The target is ThiS from Shewanella, a small sulfur carrier protein that serves thiamin biosynthesis through its C-terminal Gly-Gly tail; the sequence used may be one domain of it.

Target sequence: MITIEFNGSAENLDSNANLLQLIELKNLNPKSLALVLNDQVVPRSRWAQIECQQSDKIDIFSAVAGG

The site is mostly one face of a strand pair. L33, A34 and V36 lie on one strand and D59, I60, F61 and S62 on another, giving a nonpolar surface with F61 near its middle and acidic D59 and D39 close by. Around it sit the loop residues N7, N27, L28, Q40 and V41, the helix residue K26, and the tail from A63 to G67.

The binder is an antibody Fv. H: marks its heavy chain and L: its light chain, each numbered sequentially from its first residue; residue names without a prefix belong to the target.

Starting design: VH: QVQLVQSGAEVKKPGSSVKVSCKASGGRLIYYGISWVRQAPGQGLEWMGWIATVFGKTNYAQKFQGRVIITADESSNTAYMELNSLKSEDTAVYYCAKMPNFVRISSGGNPEHIIDIWGQGTMVTVSS VL: DIVLTQTPLSLPVSLGDQASISCRSSQSAVHSDGNTYFHWYLQKPGQSPKLLIYKVSNRASGVPDRFSGSGSGTDFTLKISRVEAEDLGVYFCSQLSSTGTVTFGAGTKLELK

The two are predicted to dock like this:
């Protein structure tokens, strides 16, 4: 079990899931999102290759601007 | 806490290009959008475009489409506006400003699309 | 696309007066998401613009309660209940379109008589 900061809140994960699995656990559509890991943008093509680590800071965004 | 510091004044010839920088401090640029607005001497505000930094998505005013390029460099925490094919009517003070145009999904709601924190402005003079 | 028409373009006042500035949009300011992204900015001489009012009627942080915004649809108003010397400058209205573009009005100069 590890503890991460997900969108500003502490969360526990039962296993070292990768970023894509975390998105899926949160029931989110990966095609409409941007992900920042530890203040660095991670492109969607790499999400399945990066495992969550203890104390990771993960922020997920959606673009809701009118265009 | 966020501050935007712009590059210095420039004098340019017609037909050339200018690239104005906008360095953020007190926060990471990737967490908010940047809008660019200009003001000709004695005139009002004219919006040029914005970038939603984390997405790399831009939106340009029709008047500047094809002449303006707005970018953001994550590593230097700096946004840029490049204006090509300069004309004398492009003489203006160019501002960058923070514009929340995306949100964390857990926060709910929509971005406010307000232009709340402004850089100090960069005078660009185009003359022959 | 969107045109914002501010009236008046110049508003001479005495200190302590009430001031009222109108801004009319050529298109409804109600965004496709149901919000009204209509804002007011003040630019004091020699300074960058500053946000005063956002989403029609919400005062930005640090803005005194003598400033109020109102309106709906295409017609919007900024009121100052008692003008102080620090309020002098140019006021701009602003609107976000449903396609994400930003428009400013031409400005209203609030100045002493």
């Amino acid at each position: 079990m590890i503890t991460i900061e997900f969108n500003g809140s502490a969360e526990n994960l039962d296993s070292n899931a990768n970023l894509l699995q975390l998105i899926e656990l949160k029931n989110l559509n990966p095609k409409s999102l941007a992900l920042v890991l530890n203040d660095q943008v991670v492109p969607r093509s790499r999400w399945a290759q990066i495992e969550c680590q203890q104390s990771d800071k993960i922020d997920i965004f959606s673009a809701v601007a009118g265009g | 806490q966020v501050q935007l510091v712009q590059s210095g004044a420039e004098v340019k010839k017609p037909g050339s290009s200018v690239k104005v920088s906008c360095k953020a401090s007190g926060g990471r640029l990737i967490y908010y959008g940047i809008s660019w607005v200009r003001q000709a001497p004695g005139q009002g505000l004219e919006w040029m475009g914005w970038i939603a930094t984390v997405f790399g998505k831009t939106n340009y005013a029709q008047k500047f489409q094809g002449r303006v390029i707005i970018t953001a460099d994550e590593s230097s925490n700096t946004a840029y506006m490049e204006l090509n094919s300069l004309k004398s009517e492009d003489t203006a003070v160019y501002y960058c400003a923070k514009m929340p145009n995306f949100v964390r999904i857990s926060s709910g709601g929509n971005p406010e699309h307000i232009i709340d924190i402004w850089g100090q402005g960069t005078m660009v003079t185009v003359s022959s | 696309d969107i045109v914002l028409t501010q009236t008046p373009l110049s508003l001479p006042v005495s200190l302590g007066d009430q001031a009222s500035i109108s801004c009319r949009s050529s298109q409804s300011a109600v965004h496709s998401d149901g919000n009204t992204y209509f804002h007011w900015y003040l630019q004091k001489p020699g300074q960058s613009p500053k946000l005063l009012i956002y989403k029609v009627s919400n005062r930005a942080s640090g803005v005194p309660d003598r400033f109020s915004g109102s309106g709906s649809g295409t017609d919007f108003t900024l009121k100052i209940s008692r003008v102080e010397a620090e309020d002098l400058g140019v006021y701009f209205c602003s609107q976000l379109s449903s396609t994400g573009t930003v428009t400013f009005g031409a400005g209203t100069k609030l100045e002493l008589k």

Everything here about structure and binding is computed, and nothing has been measured at the bench.

In the starting model the heavy chain makes the main contacts. H:I30 and H:Y31 in CDR-H1 cover V36 and D39, and H:Y31 also hydrogen-bonds to D39 and K57. H:V54 and H:F55 in CDR-H2 rest on A34 and F61. In CDR-H3, H:F102 meets F61, H:R104 forms a salt bridge with D59, and H:I105 pairs backbone to backbone with I60. This design is the first reference. Each step modifies the current reference, and a step's substitutions are carried forward only if it becomes the new one.

Step 1 combines H:F55Y with H:F102K. The pair is computed to be strongly unfavorable, and the reference stays. H:F55 had been covering L33, A34, F61, S62 and A63, while H:F102 sat against F61. With both changed, the model offers no reliable placement for either new side chain. A likely factor is lysine's charge, which suits nonpolar F61 poorly.

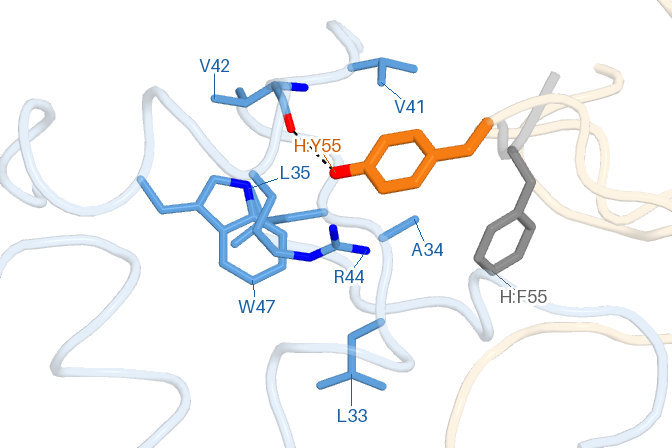
Close-up of H:F55Y, with the old side chain in gray, the new one in orange and target residues, among them L33, A34 and W47, in blue. Only one of the repeated predictions is pictured each time, with dashes for its possible hydrogen bonds; the text goes by what most predictions agree on, which may be fewer bonds.

Step 2 tries H:F102L and H:S106W, both in CDR-H3. Together they score below the reference, which is kept. H:F102 had its ring against F61, and H:S106 made a hydrogen bond to N7. Neither replacement is placed dependably. Leucine is nonpolar but not aromatic and tryptophan is far bulkier than serine, so either could plausibly contribute; the step cannot separate them.

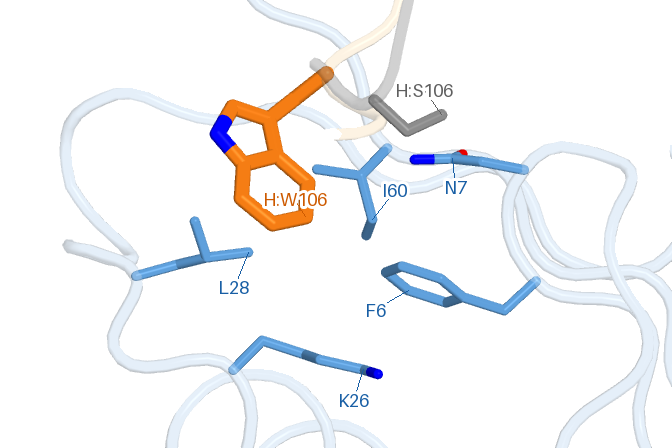
Close-up of H:S106W, with target residues including N7, K26 and L28.

Step 3 returns to H:F55Y, now paired with H:F102T. This too is computed to be unfavorable, by a plain margin, and is not carried forward. The contacts at stake are those of step 1, H:F55 on the L33 to A63 surface and H:F102 on F61, and again the new pose is unreliable. Since steps 1 and 3 differ only at position 102, the larger predicted loss with lysine suggests that a charge there is worse than a small polar group.

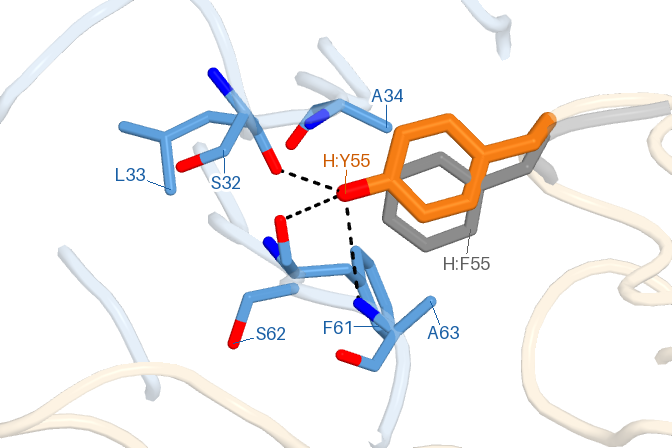
Close-up of H:F55Y, with target residues including L33, A34, F61 and A63.

Step 4 makes one substitution in each chain, H:P100N in CDR-H3 and L:G100S in CDR-L3. The pair scores above the starting design and becomes the new reference. The contacts do not explain why. Position H:100 has no lasting contact with the target before or after, and L:100 only grazes the tail, at G66 and G67 before and at G67 after. H:K57 even loses its hydrogen bond to the backbone of G67.

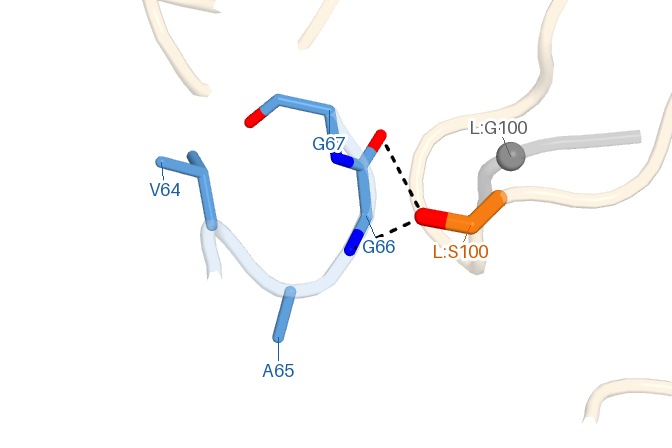
Close-up of L:G100S, with target residues V64, A65, G66 and G67.

Step 5 changes H:Y31V, H:V103L and H:S106N together. The trio falls far below the reference in the predictions and is dropped. H:Y31 had covered V36, D39, D59 and F61 with a hydrogen bond to D39, H:V103 had paired its backbone with that of S62, and H:S106 had rested on N7. None of the three new residues has a trustworthy position. Valine has no polar group with which to replace tyrosine's hydrogen bond, a probable part of the loss.

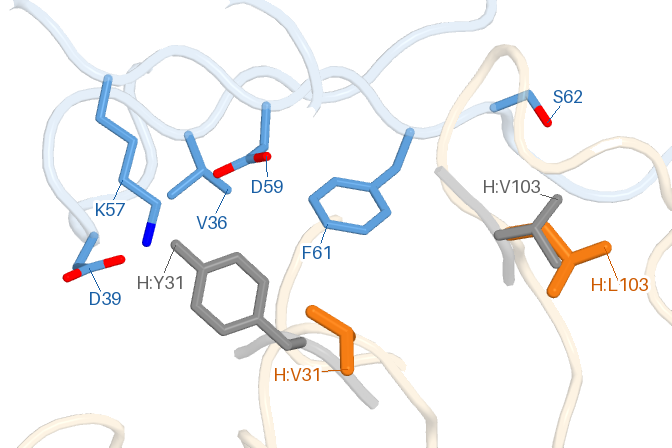
Close-up of H:Y31V and H:V103L, with target residues including D39, D59, F61 and S62.

Step 6 stays in the light chain, with L:H31N in CDR-L1 and L:S97T in CDR-L3. The result is computed to be neither favorable nor unfavorable, so the reference is unchanged. Neither position holds a lasting contact with the target, before or after. The simplest inference is that these side chains have little to do with the interface.

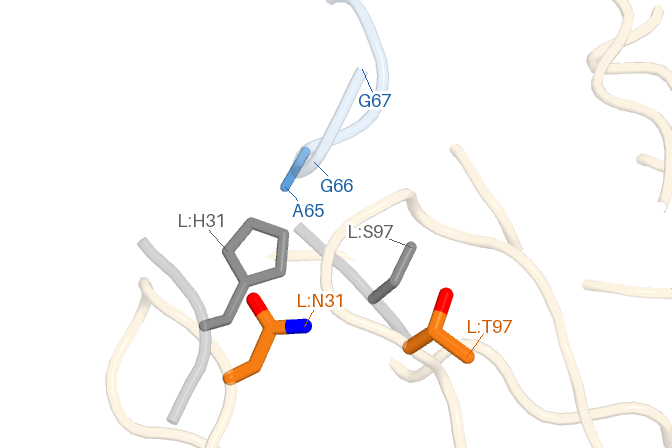
Close-up of L:H31N and L:S97T, with target residues A65, G66 and G67.

Step 7 pairs H:Y31H with L:S100Y. It scores below the reference and is set aside. H:H31 keeps only F61 of the four residues that H:Y31 covered, and the hydrogen bond to D39 is gone. Elsewhere L:Y100 settles on A65 and H:K57 reaches G67, while H:E74 loses its hydrogen bond to the backbone of V41. The gains at the tail seem not to repay what the smaller histidine ring gives up.

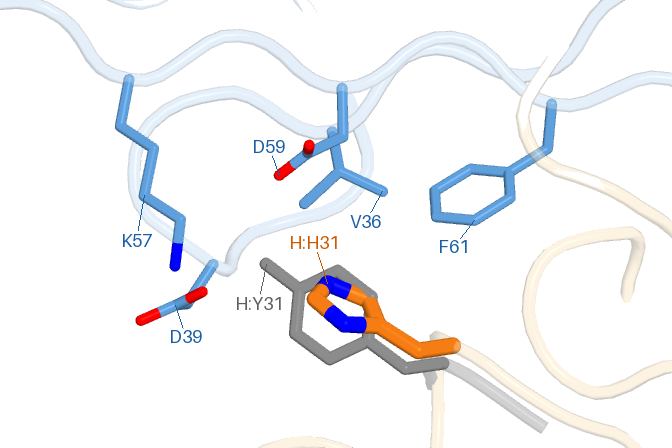
Close-up of H:Y31H, with target residues including V36, D39, D59 and F61.

Step 8 makes three substitutions, H:R28L in CDR-H1, H:S106R in CDR-H3 and L:T99S in CDR-L3. Together they are computed to be favorable, and all three pass into the new reference. H:R28 had no lasting contact in the previous reference, whereas H:L28 rests on D39. H:R106 gives up serine's contact with N7 for a faint touch on K26, and L:S99 loses a slight brush with G66. These modest shifts do not clearly account for the gain, and no single substitution can claim it.

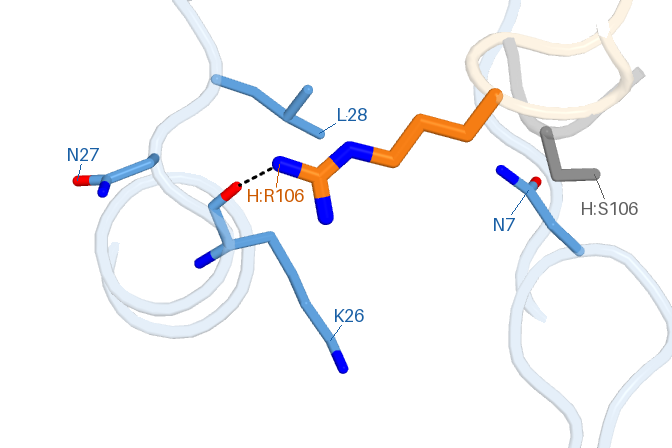
Close-up of H:S106R, with target residues N7, K26, N27 and L28.

Step 9 tests H:Y31G, H:V103G and L:S32I. The predictions place the trio far below the reference, which stands. H:Y31 had covered V36, D39 and F61 and hydrogen-bonded to D39, and H:V103 had held its backbone pairing with S62; L:S32 had no lasting contact. The model finds no dependable pose for the replacements. Glycine has no side chain to cover the target at position 31, which probably matters, though the three changes are not separated.

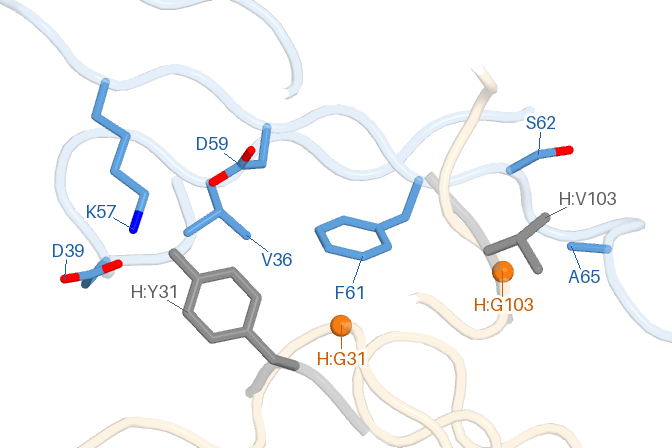
Close-up of H:Y31G and H:V103G, with target residues including V36, D39, F61 and S62.

Step 10 puts H:N59A in CDR-H2 together with H:R106S, which restores the serine of the starting design. The outcome is level with the reference, so neither is adopted. H:N59 has no lasting contact and neither does the alanine. H:S106 returns to N7 while the arginine's faint touch on K26 disappears. At position 106 the two side chains may simply exchange one small contact for another.

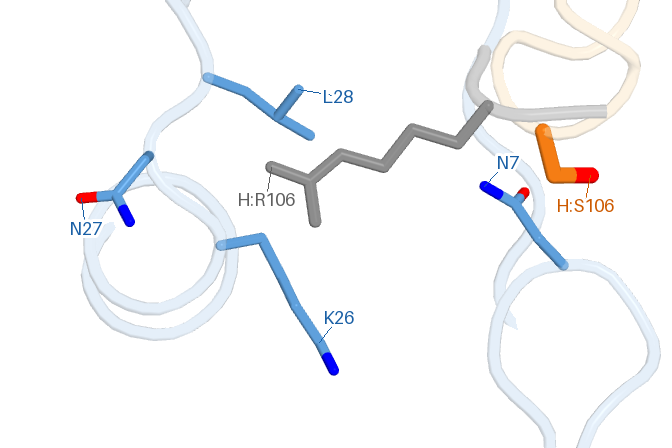
Close-up of H:R106S, with target residues N7, K26, N27 and L28.

Step 11 brings in H:F55W, H:R104Y and L:D33N. The combination is computed to be strongly unfavorable and goes no further. H:W55 keeps A34, F61, S62 and A63, loses L33 and adds V64. H:Y104 still covers N7 and F61 and now touches D59, but the salt bridge to D59 is gone. H:Y31 gains a hydrogen bond to D59, H:V54 loses F61, and L:N33 loses a faint touch on V64. The missing charge pair is a reasonable suspect, because tyrosine cannot replace arginine's positive charge.

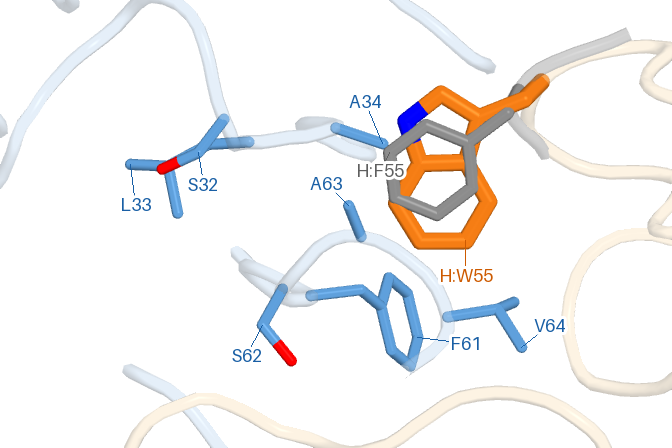
Close-up of H:F55W, with target residues including L33, A34, F61 and V64.

Step 12 applies H:Y31F, H:N101K and H:F102Y. These score far below the reference, and none is kept. H:Y31 had its hydrogen bond to D39 as well as contacts with V36 and F61, H:N101 only skimmed A63, and H:F102 lay against F61. All three replacements lack a reliable placement. Phenylalanine has tyrosine's ring without its hydroxyl, so the loss of the D39 hydrogen bond may contribute.

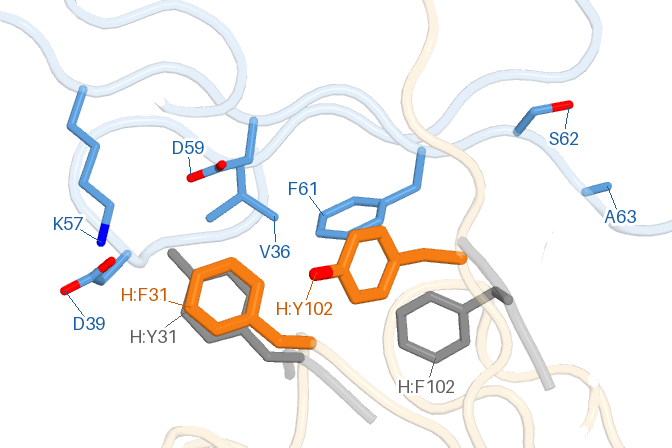
Close-up of H:Y31F and H:F102Y, with target residues including V36, D39, F61 and A63.

Step 13 goes back to the light chain with L:D33N and L:S100G. The predictions show no real difference, and the reference holds. L:D33 had touched V64 lightly and L:S100 had done the same to V64, G66 and G67; both replacements leave no lasting contact. Contacts this faint probably contribute little.

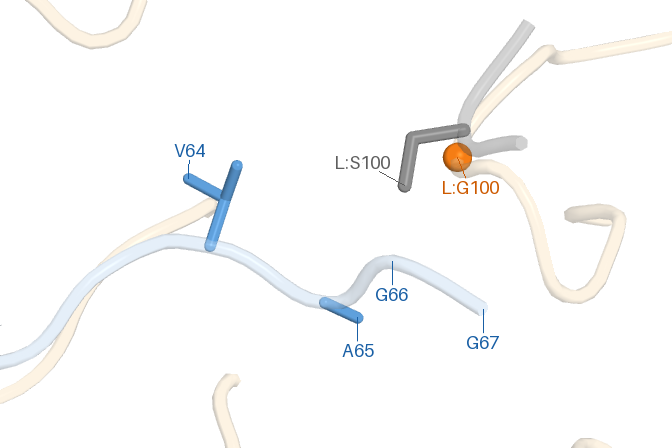
Close-up of L:S100G, with target residues V64, A65, G66 and G67.

Step 14 replaces two neighbors in CDR-H1, H:I30L and H:Y31V. The pair is computed to be strongly unfavorable, leaving the reference in place. H:I30 had covered V36, D39 and V41, next to H:Y31 with its hydrogen bond to D39. The new pose cannot be trusted in detail. Isoleucine to leucine is a mild change in size and polarity, so the lost tyrosine looks the likelier cause, though the step does not prove it.

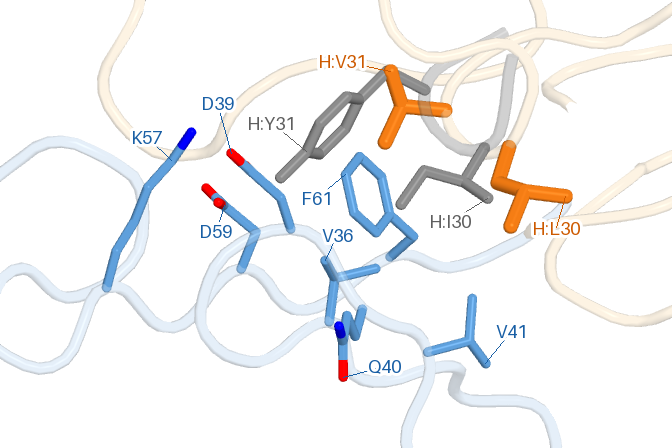
Close-up of H:Y31V and H:I30L, the variant laid onto the earlier design's pose, with target residues including V36, D39, V41 and F61.

Step 15 also changes two neighbors, H:R104I and H:I105E in CDR-H3. They score far below the reference and are rejected. H:R104 had its salt bridge with D59 and contacts with N7 and F61; H:I104 merely brushes I60, F61 and S62. H:I105 had rested on I60 and S62 and paired its backbone with I60, and H:E105 keeps no lasting contact. The step removes a positive charge facing an acid and puts a negative one in a nonpolar spot, and both probably hurt.

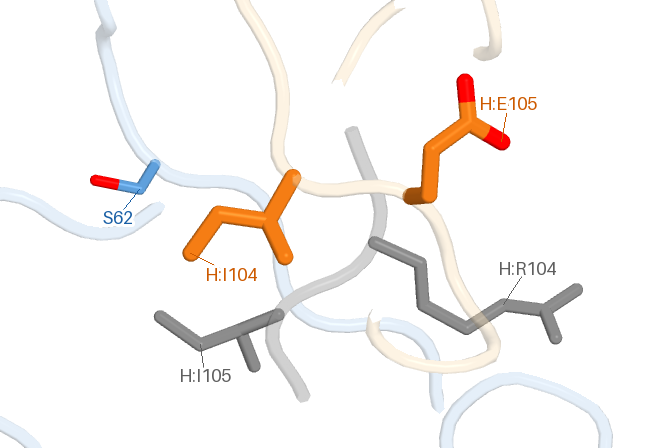
Close-up of H:I105E and H:R104I, the old binder laid onto the new pose, with target residue S62.

Step 16 combines H:I105V with H:I114K, both in CDR-H3. The pair is computed to be favorable and becomes the reference. H:V105 keeps its backbone pairing with I60, rests on L28, I60, F61 and S62, and makes a further hydrogen bond to N7 through its own backbone. H:R106 gains a hydrogen bond to the backbone of N27. Position H:114 has no lasting contact either way. A slightly smaller nonpolar side chain seems to suit position 105, although the share due to H:I114K is unknown.

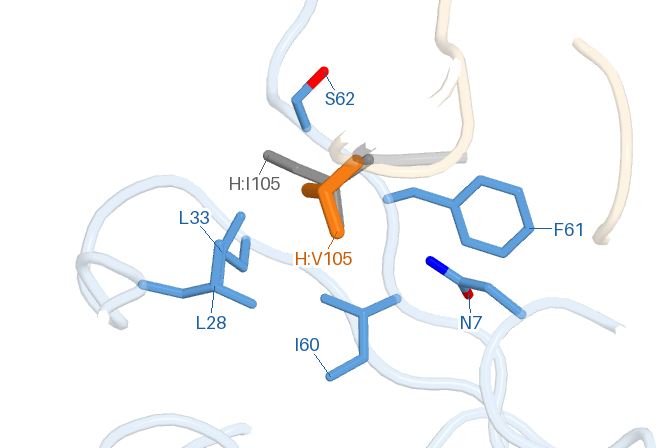
Close-up of H:I105V, with target residues including N7, L28, I60 and F61.

Step 17 tries H:V103A and L:S100R. It comes out on a par with the reference, so nothing changes. H:A103 keeps the backbone pairing with S62, as expected of a contact that does not use the side chain. L:R100 now rests on G67 where the serine only grazed the tail, but H:R106 loses its hydrogen bonds to the backbones of K26 and N27. The gain and the losses may roughly cancel.

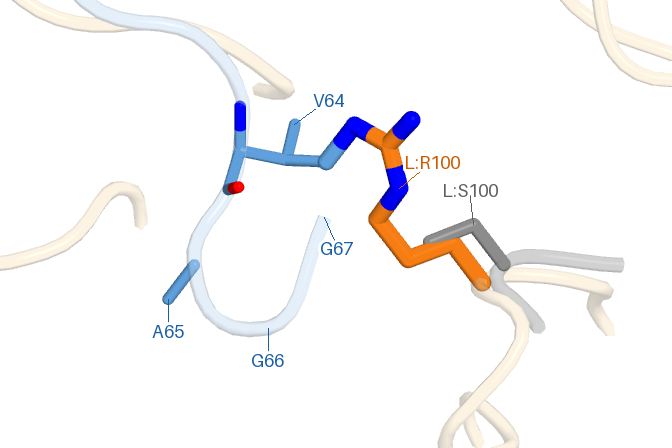
Close-up of L:S100R, with target residues V64, A65, G66 and G67.

Step 18 makes H:Y31H, H:F55S and H:N101R together. The trio is computed to be strongly unfavorable, and the reference remains. H:Y31 had covered V36, D39, D59 and F61 with its hydrogen bond to D39, H:F55 had spanned L33 to A63, and H:N101 had only skimmed V64. No replacement has a dependable position. Serine is too small and polar to fill in for phenylalanine on this nonpolar surface, a likely part of the loss.

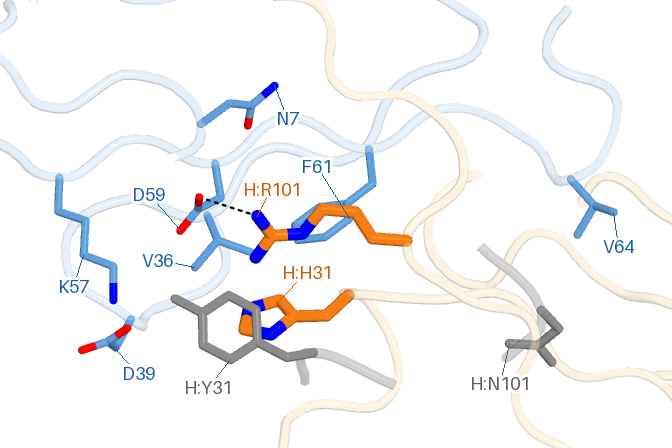
Close-up of H:Y31H and H:N101R, with target residues including V36, D39, F61 and V64.

The best design overall is therefore the reference set at step 16. It carries H:R28L, H:P100N, H:I105V, H:S106R, H:I114K, L:T99S and L:G100S, and it scores far above the starting design in the predictions.

Final design: VH: QVQLVQSGAEVKKPGSSVKVSCKASGGLLIYYGISWVRQAPGQGLEWMGWIATVFGKTNYAQKFQGRVIITADESSNTAYMELNSLKSEDTAVYYCAKMNNFVRVRSGGNPEHKIDIWGQGTMVTVSS VL: DIVLTQTPLSLPVSLGDQASISCRSSQSAVHSDGNTYFHWYLQKPGQSPKLLIYKVSNRASGVPDRFSGSGSGTDFTLKISRVEAEDLGVYFCSQLSSSSTVTFGAGTKLELK

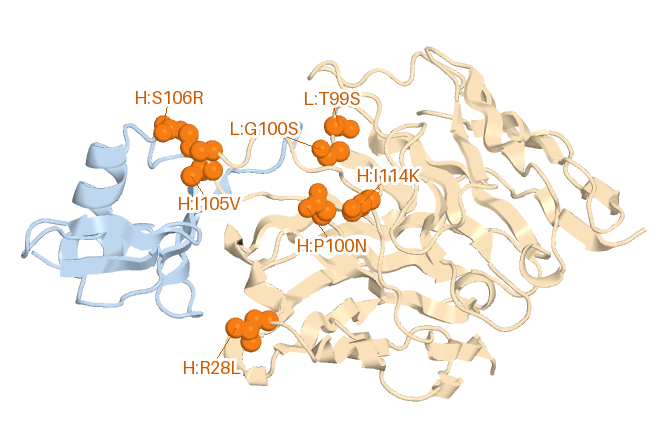
The whole final complex, target in pale blue and binder in pale orange, with the side chains that differ from the start shown as orange spheres.

For this target, the predictions favor a heavy chain that covers the nonpolar strands around F61 and answers the acids beside them. Position H:31 favors tyrosine, which combines ring contacts with a hydrogen bond to D39; valine, histidine, glycine and phenylalanine all appear only in losing steps, though never alone. Position H:55 favors phenylalanine over L33, A34 and F61, and tyrosine, tryptophan and serine each lose in company. At H:102, phenylalanine against F61 outlasts leucine, threonine, tyrosine and lysine, with lysine looking worse than threonine. H:104 favors arginine for its salt bridge with D59, as both steps that remove it lose heavily. H:105 favors a compact nonpolar residue, valine in the best design, and glutamate there is best avoided. H:103 contributes through its backbone and accepts valine or alanine; leucine and glycine occur only in losing groups.

Other positions are less settled. H:106 seems to accept serine or arginine, while asparagine and tryptophan appear only in losing combinations. H:I30 and H:E74 make steady contacts around V41, but H:I30 is tested only alongside a change at H:31 and H:E74 not at all. The light chain tolerates most of the changes tried near the tail, so it offers room to vary but little sign of gain. The main things to avoid are charge against F61, loss of the positive charge facing D59, and small or nonaromatic side chains where H:Y31 and H:F55 now sit.